Interviewer: This site on major sperm protein from Spiruromorpha mixes charged, polar and oily side chains, so a nanobody must compensate for stripping water from very different groups. Numbering runs sequentially along each chain, without an antibody scheme.

The target is: MTESSAFSTTSSMLPGGIPRPIDHTPDENEFQMTLIPMTRIIFMDEDIGIKPVTTSVTIHNDTVLVQAFKVKCTSNKMFTIRPSYGIIAPNEKKSIKITFNWKDVPKDDLHFISFYHIRINENTCNMQPREIFEKYKPEGVKRILCQFKNASGQPIHQPDPKPNTEIA

The starting nanobody is: EVKLVESGGGLVQPGGSLRLSCAASGFSVEYNDAGWYRQTPGKQRDLVADIESDGYIYYGDSVKGRFTISRDNTKNTVYLQMNSLKPEDTAVYYCARENAGSYGTKKYWGQGTQVTVSS

Modelled complex:
């Protein structure tokens, strides 16, 4: 009697048919809050690769429900995220500070930051955010690619990335 | 390869203490979230304590004030100091890590160590 959702508005194939690492899997849904920026996270500094460089992403909960959020990166060696979990009330904005601190600057569009959320309800209102994400599947996800620029806004590396099938 | 080896479990009287260790290899506890979970038969695993890569520490409400999680980056080991143990703490305790940047929710688990608190 139960029918799964058979349709997705995101099922159109891109040219070449090759899914990108930031694309959703079939069981993932769109992130429901507003992220600023939403397309690229840019680390820009003349001393990138020498000193830590911090940038921010703002989460704006423009929903009517309290949300739990979780933020992950592709490499904990290279990136520190603060805070990585939290609760955000309707109409609240939360600044997520992301610090790049590694001696080898990666190529653009290789690393990404993932943002997850779960609405808070009567079953989860007494749980801490970490605990919620251990028990429940995220309701929305957004992955945002990272880019690295010098102080003039120019790429550190040429945009000719080799295919890299292993991220470890 | 990623391996997690728990040790330090056993039988203890109520009010007693135990220290669990989780020796990790194939990844760095400094750069990965790591935590302790416990499971009683017929229930889902519960998060007991977690130490995030940036040093933030979480404790479940039932253990806060009694348990202390820590890590030693030079030994690549995560510890759980359990004090004032109660019969309700009886469970299999698992060490786990979550791989940052992996697609989906992927955790690596140890085999678990039994903690029994019995009068």
């Amino acid at each position: 009697m139960t029918e799964s959702s058979a349709f997705s508005t995101t099922s159109s194939m891109l040219p070449g048919g090759i899914p990108r690492p930031i694309d959703h899997t079939p069981d993932e849904n769109e992130f429901q809050m507003t992220l600023i920026p939403m397309t690229r996270i840019i680390f820009m500094d003349e001393d990138i690769g020498i000193k830590p460089v911090t940038t921010s992403v703002t989460i704006h909960n423009d929903t009517v429900l309290v949300q739990a959020f979780k933020v992950k990166c592709t490499s904990n060696k290279m990136f520190t995220i603060r805070p990585s979990y939290g609760i955000i009330a309707p109409n609240e904005k939360k600044s997520i500070k992301i610090t790049f601190n590694w001696k080898d600057v990666p190529k653009d569009d290789l690393h990404f930051i993932s943002f997850y959320h779960i609405r808070i309800n009567e079953n989860t209102c007494n749980m801490q955010p970490r605990e919620i994400f251990e028990k429940y599947k995220p309701e929305g996800v957004k992955r945002i690619l990272c880019q690295f620029k010098n102080a003039s806004g120019q790429p550190i590396h040429q945009p000719d990335p080799k295919p890299n099938t292993e991220i470890a | 390869e990623v391996k997690l080896v728990e040790s330090g479990g056993g039988l203890v009287q109520p009010g007693g203490s135990l220290r669990l260790s989780c020796a990790a290899s194939g990844f760095s506890v400094e750069y990965n979230d790591a935590g302790w979970y416990r499971q009683t038969p017929g229930k889902q695993r519960d998060l007991v304590a977690d130490i995030e890569s940036d040093g933030y520490i979480y404790y479940g409400d039932s253990v806060k004030g009694r348990f202390t999680i820590s890590r030693d980056n030079t030994k690549n080991t995560v510890y759980l100091q359990m004090n004032s143990l109660k019969p309700e703490d009886t469970a299999v305790y698992y060490c786990a890590r979550e791989n940052a940047g992996s697609y989906g929710t992927k955790k690596y688990w140890g085999q678990g160590t039994q903690v029994t608190v019995s009068s």

What is the evidence?

Designer: Every structure and outcome here is computed, and none is measured. The starting nanobody has no reliably predicted pose.

Interviewer: What does the mutation S102Y do in the binder's CDR3 loop?

Designer: It is predicted to boost binding and joins the parent sequence. A pose emerges with Y102 grazing target P21, T74, L110, H111 and F112. The ring may suit this partly oily patch better than little serine, though the contacts are light.

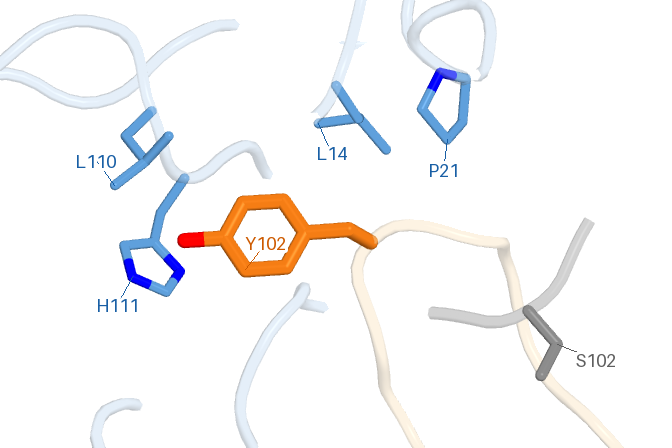
S102Y near target L14, P21, L110 and H111, with the old side chain gray, the new orange and target residues blue. Throughout, dashed lines are the polar contacts of just the one model drawn; some don't hold up in repeat predictions, and the text doesn't count them.

Interviewer: And Y102P at the same position?

Designer: Predicted binding is greatly reduced, so tyrosine stays. Its light contacts give way to an uncertain pose. Proline removes the aromatic ring and constrains the backbone, and either could matter.

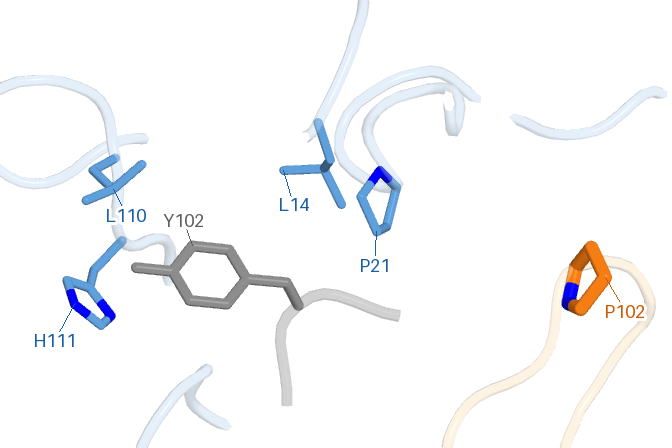
Y102P laid onto the earlier pose, near target L14, P21, L110 and H111.

Interviewer: What about Y103R next door?

Designer: That is a poorer predicted binder. Y103 only brushes target I18, whereas arginine, in a shifted pose, hydrogen-bonds to the target's R20 backbone and rests against P21. These added contacts don't explain the decline.

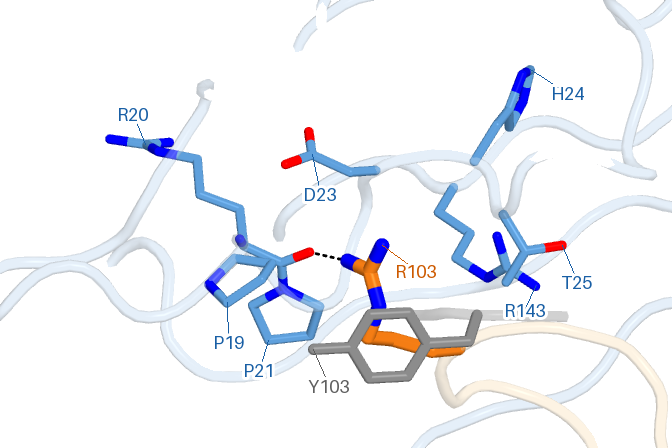
Y103R with target P19, R20, P21 and D23.

Interviewer: How does Y58T fare in CDR2?

Designer: It is predicted to diminish binding. Y58 lies against target R130, and with threonine no dependable pose remains. A short side chain probably cannot replace the broad face that a ring offers arginine.

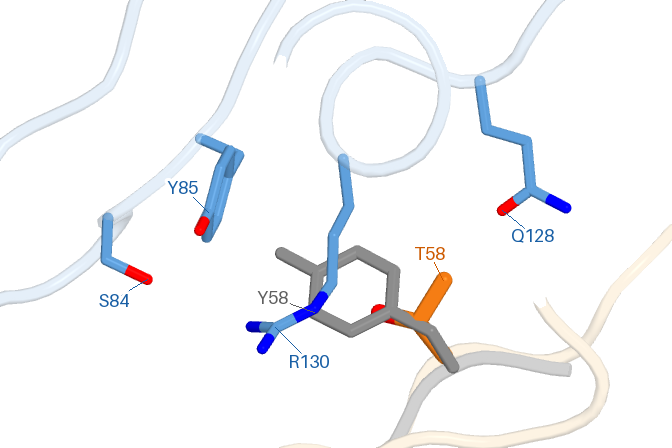
Y58T with target S84, Y85, Q128 and R130.

Interviewer: What happens with G104A in CDR3?

Designer: Predicted binding is probably reduced, and glycine stays. Neither residue touches the target consistently, so contacts give no explanation. The pose moves, perhaps because alanine restricts the loop's shape.

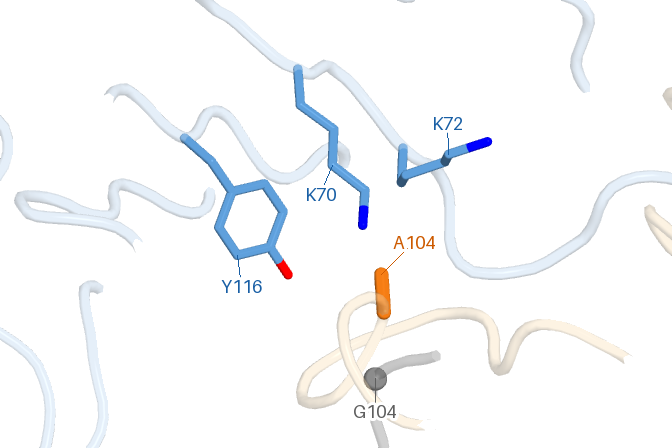
G104A with target K70, K72 and Y116.

Interviewer: And D54N in CDR2?

Designer: Predicted binding is improved, and N54 is carried forward. Aspartate sits against target T80 and forms a salt bridge with R82. Neutral asparagine instead hydrogen-bonds to the backbone of target I81, while its own backbone bonds to R82.

The pose also shifts. Binder E52 switches its salt bridge from target R130 to K72, and binder D61 and the Y59 backbone gain hydrogen bonds to target Q128. The benefit may come from this whole rearrangement.

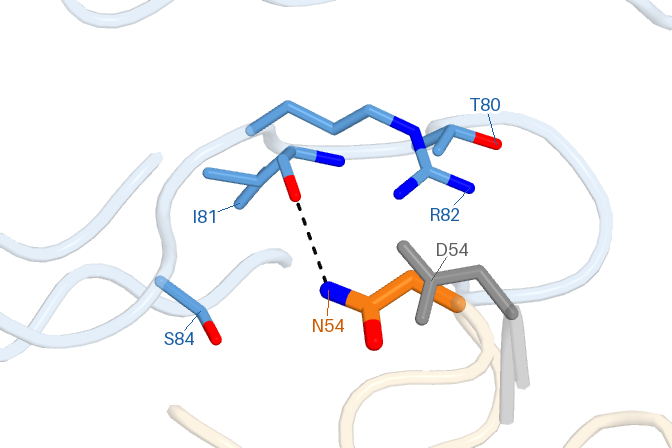
D54N with target T80, I81, R82 and S84.

Interviewer: What does Y31L do in CDR1?

Designer: It gives a poorer predicted binder. Y31 nestles against target N76 and K77, with its backbone hydrogen-bonded to N76, while leucine holds no lasting contact. Binder L47 and D50 also lose their packing against target E134 and R130, respectively. The ring may help seat the wider interface.

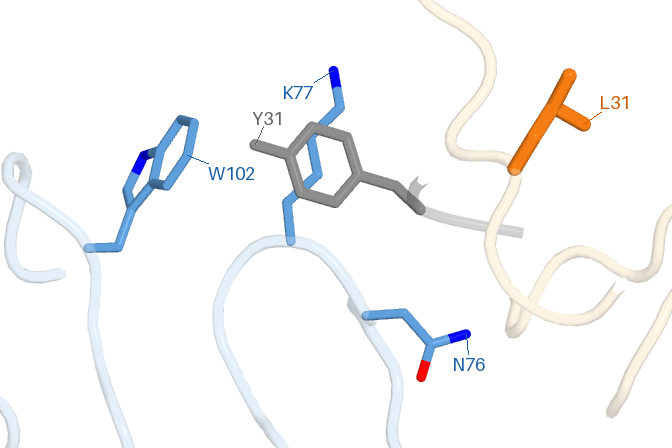
Y31L with target N76, K77 and W102.

Interviewer: How about E52L in CDR2?

Designer: Predicted binding is sharply reduced. Glutamate forms a salt bridge with target K72, hydrogen-bonds to S84 and leans on Y85. Leucine can make neither polar interaction, which likely explains why no convincing pose remains.

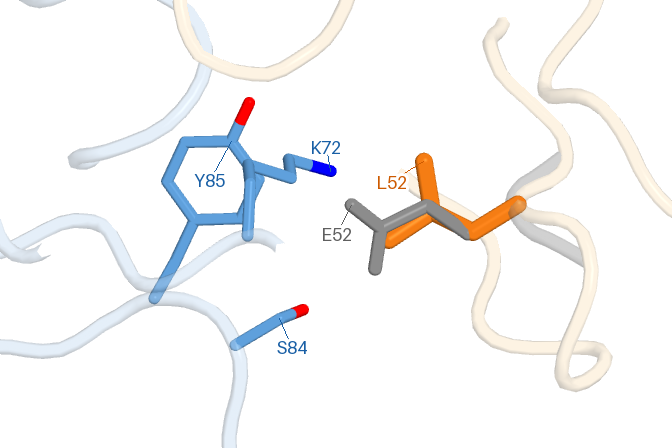
E52L laid onto the earlier pose, near target K72, S84 and Y85.

Interviewer: And E52Y?

Designer: This too is a far poorer predicted binder, with no settled pose. Tyrosine can hydrogen-bond but lacks glutamate's charge, suggesting that a bulky polar group cannot replace the pairing with target K72.

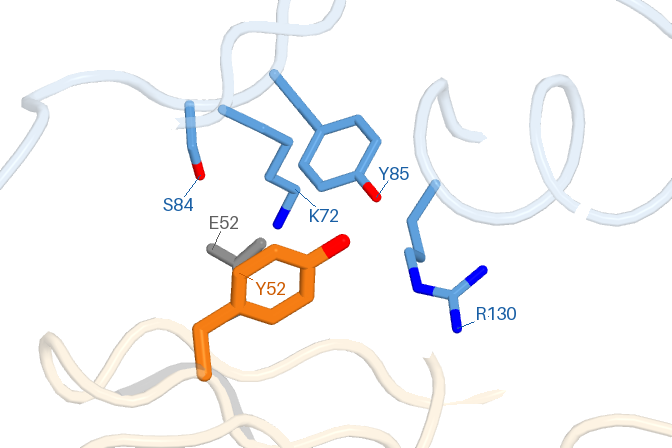
E52Y laid onto the earlier pose, near target K72, S84, Y85 and R130.

Interviewer: What comes of Y56F, also in CDR2?

Designer: Predicted binding is reduced. Tyrosine rests on target R82 and P83, whereas phenylalanine makes no persistent contact, and binder E98 loses its salt bridge to target R130. Only a hydroxyl is removed, so that group may help position the ring.

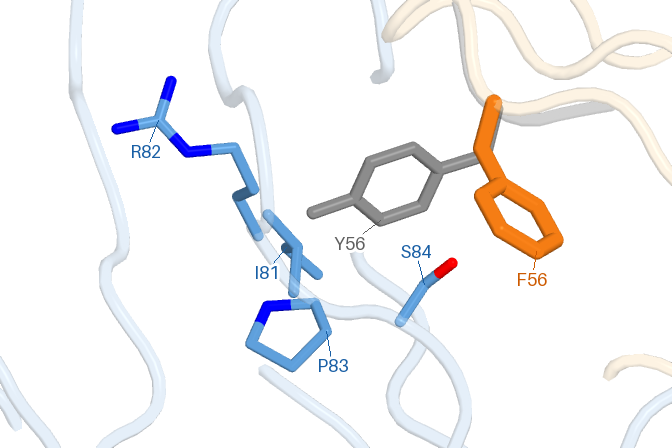
Y56F with target I81, R82, P83 and S84.

Interviewer: And S53P in that loop?

Designer: Predicted binding is essentially unchanged, and the parent sequence keeps serine. Proline preserves the packing against target N76 but loses the hydrogen bond to it. That bond may be worth little, or proline's rigidity may offset its loss.

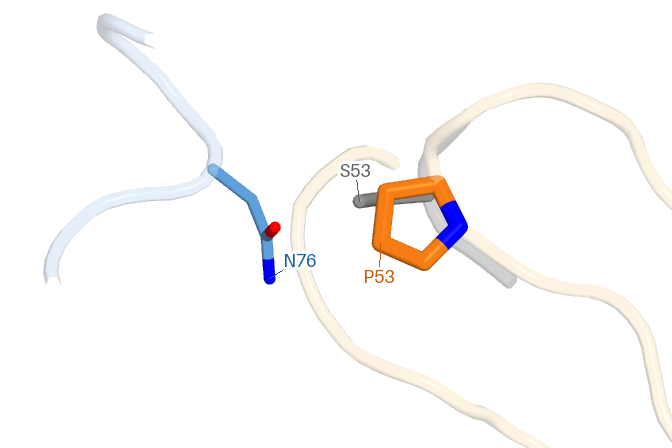
S53P beside target N76.

Interviewer: What does the trial of Y58W show?

Designer: It is predicted to diminish binding. Y58 now lies against target Q128, R130 and E131, and tryptophan keeps only Q128 and R130. Packing also disappears between binder L47 and target E134, and between binder Y103 and target T25. The larger ring may disturb the fit.

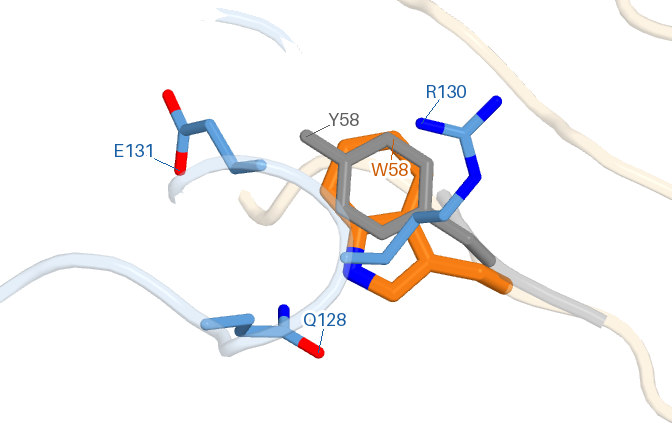
Y58W with target Q128, R130 and E131.

Interviewer: How does N99E fare in CDR3?

Designer: It is a better predicted binder and becomes the parent sequence. Neither residue has a stable target contact, and binder L47 loses its packing against target E134, so the contacts don't explain the gain. Longer-range attraction to the site's lysines and arginines is one possibility.

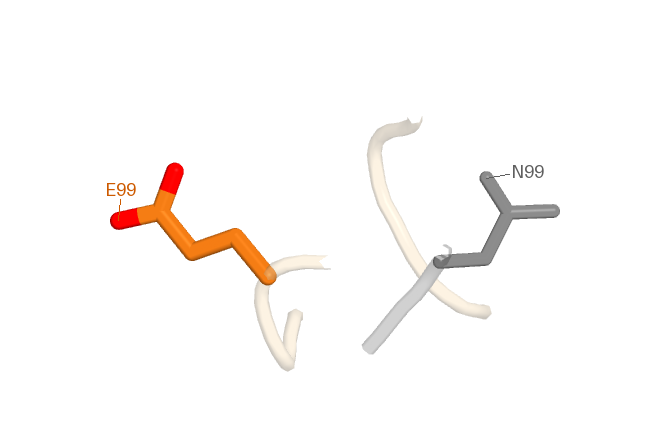
N99E, with no target residue close enough to draw.

Interviewer: What does E52L do in this new parent sequence?

Designer: Again, predicted binding is greatly reduced. Glutamate engages target K72, S84 and Y85 as before, while leucine leaves the pose unresolved. The added charge at binder position 99 apparently cannot substitute for a directly paired one.

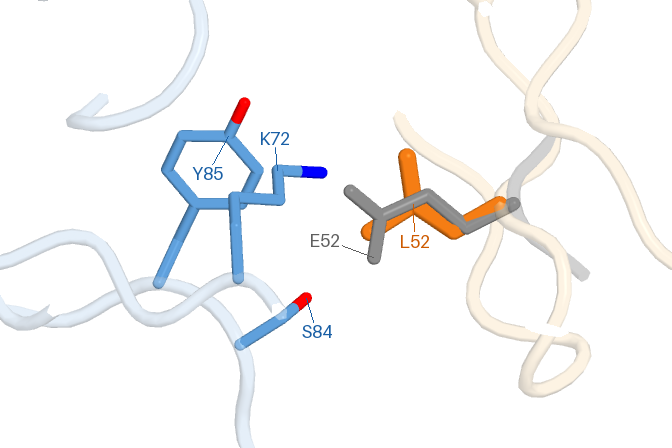
E52L laid onto the earlier pose, beside target K72, S84 and Y85.

Interviewer: And Y58R, back in CDR2?

Designer: The result is a much poorer predicted binder. Tyrosine's packing against target Q128 and R130 gives way to no reliable placement. Repulsion from R130 may compound the loss of the ring. Together with threonine and tryptophan, this suggests that both size and chemistry matter here.

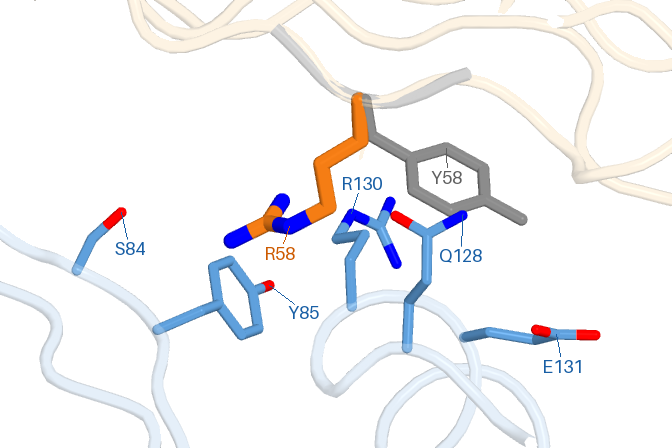
Y58R laid onto the earlier pose, near target Q128, R130 and E131.

Interviewer: What about Y102R in CDR3?

Designer: Predicted binding is reduced. By now Y102 sits against target L14, T74 and F112, whereas arginine merely skims P21, D23, T25, Y116 and R143. Binder Y56 gains packing against target R82 and P83, but that is not enough. As with serine and proline, the missing aromatic ring may be responsible.

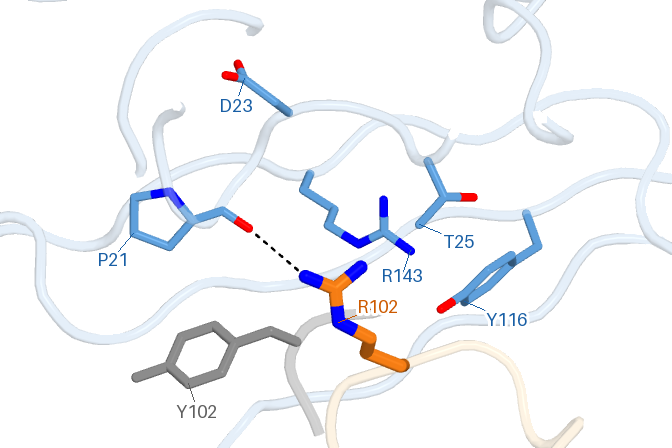
Y102R with target P21, D23, T25, Y116 and R143.

Interviewer: And D33F in CDR1?

Designer: It is predicted to diminish binding severely. Aspartate forms a salt bridge with target K72, while phenylalanine only brushes K72, N76 and R130. In the shifted pose, binder Y31 loses its hold on target N76, and binder E52 its bridge to K72. Binder A100 gains packing against target K72 and C73, plus a backbone hydrogen bond with C73, which seemingly cannot repay the lost charge pairing.

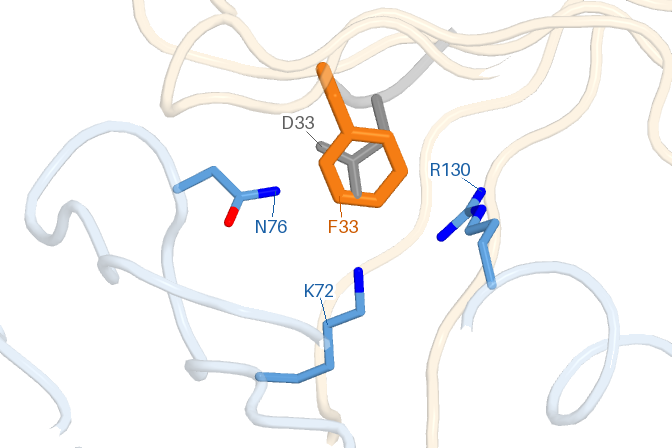
D33F with target K72, N76 and R130.

Interviewer: Which design comes out best overall?

Designer: S102Y+D54N+N99E is a far better predicted binder than the start, with a moderately confident modelled interface.

Its sequence is: EVKLVESGGGLVQPGGSLRLSCAASGFSVEYNDAGWYRQTPGKQRDLVADIESNGYIYYGDSVKGRFTISRDNTKNTVYLQMNSLKPEDTAVYYCAREEAGYYGTKKYWGQGTQVTVSS

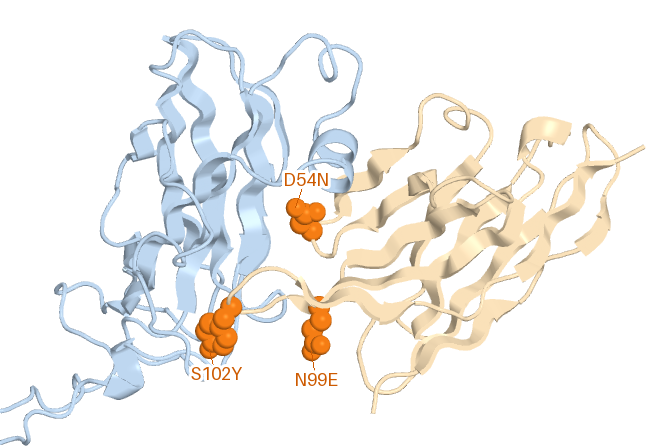
The final complex, target pale blue and binder pale orange, with the S102Y+D54N+N99E side chains as orange spheres.

Interviewer: What does this target want from a binder?

Designer: The predictions favor acidic side chains facing its positive charges, above all binder D33 and E52 at target K72. Binder D50 and E98 similarly pair with target R130, though no trial tests them. Charge is not preferred everywhere: neutral N54, bonding to the target backbone, outperforms aspartate. E99 is favored without a steady contact.

Around these polar contacts, the predictions favor binder tyrosines: Y31 against target N76 and K77, Y58 against Q128 and R130, Y102 against L14, T74 and F112, and Y103 against L14 and I18. They also support keeping binder Y56 and probably G104, while position 53 tolerates proline. They argue against bulky uncharged residues at binder positions 33 and 52, arginine at 58, 102 or 103, proline at 102, leucine at 31, and either threonine or tryptophan at 58.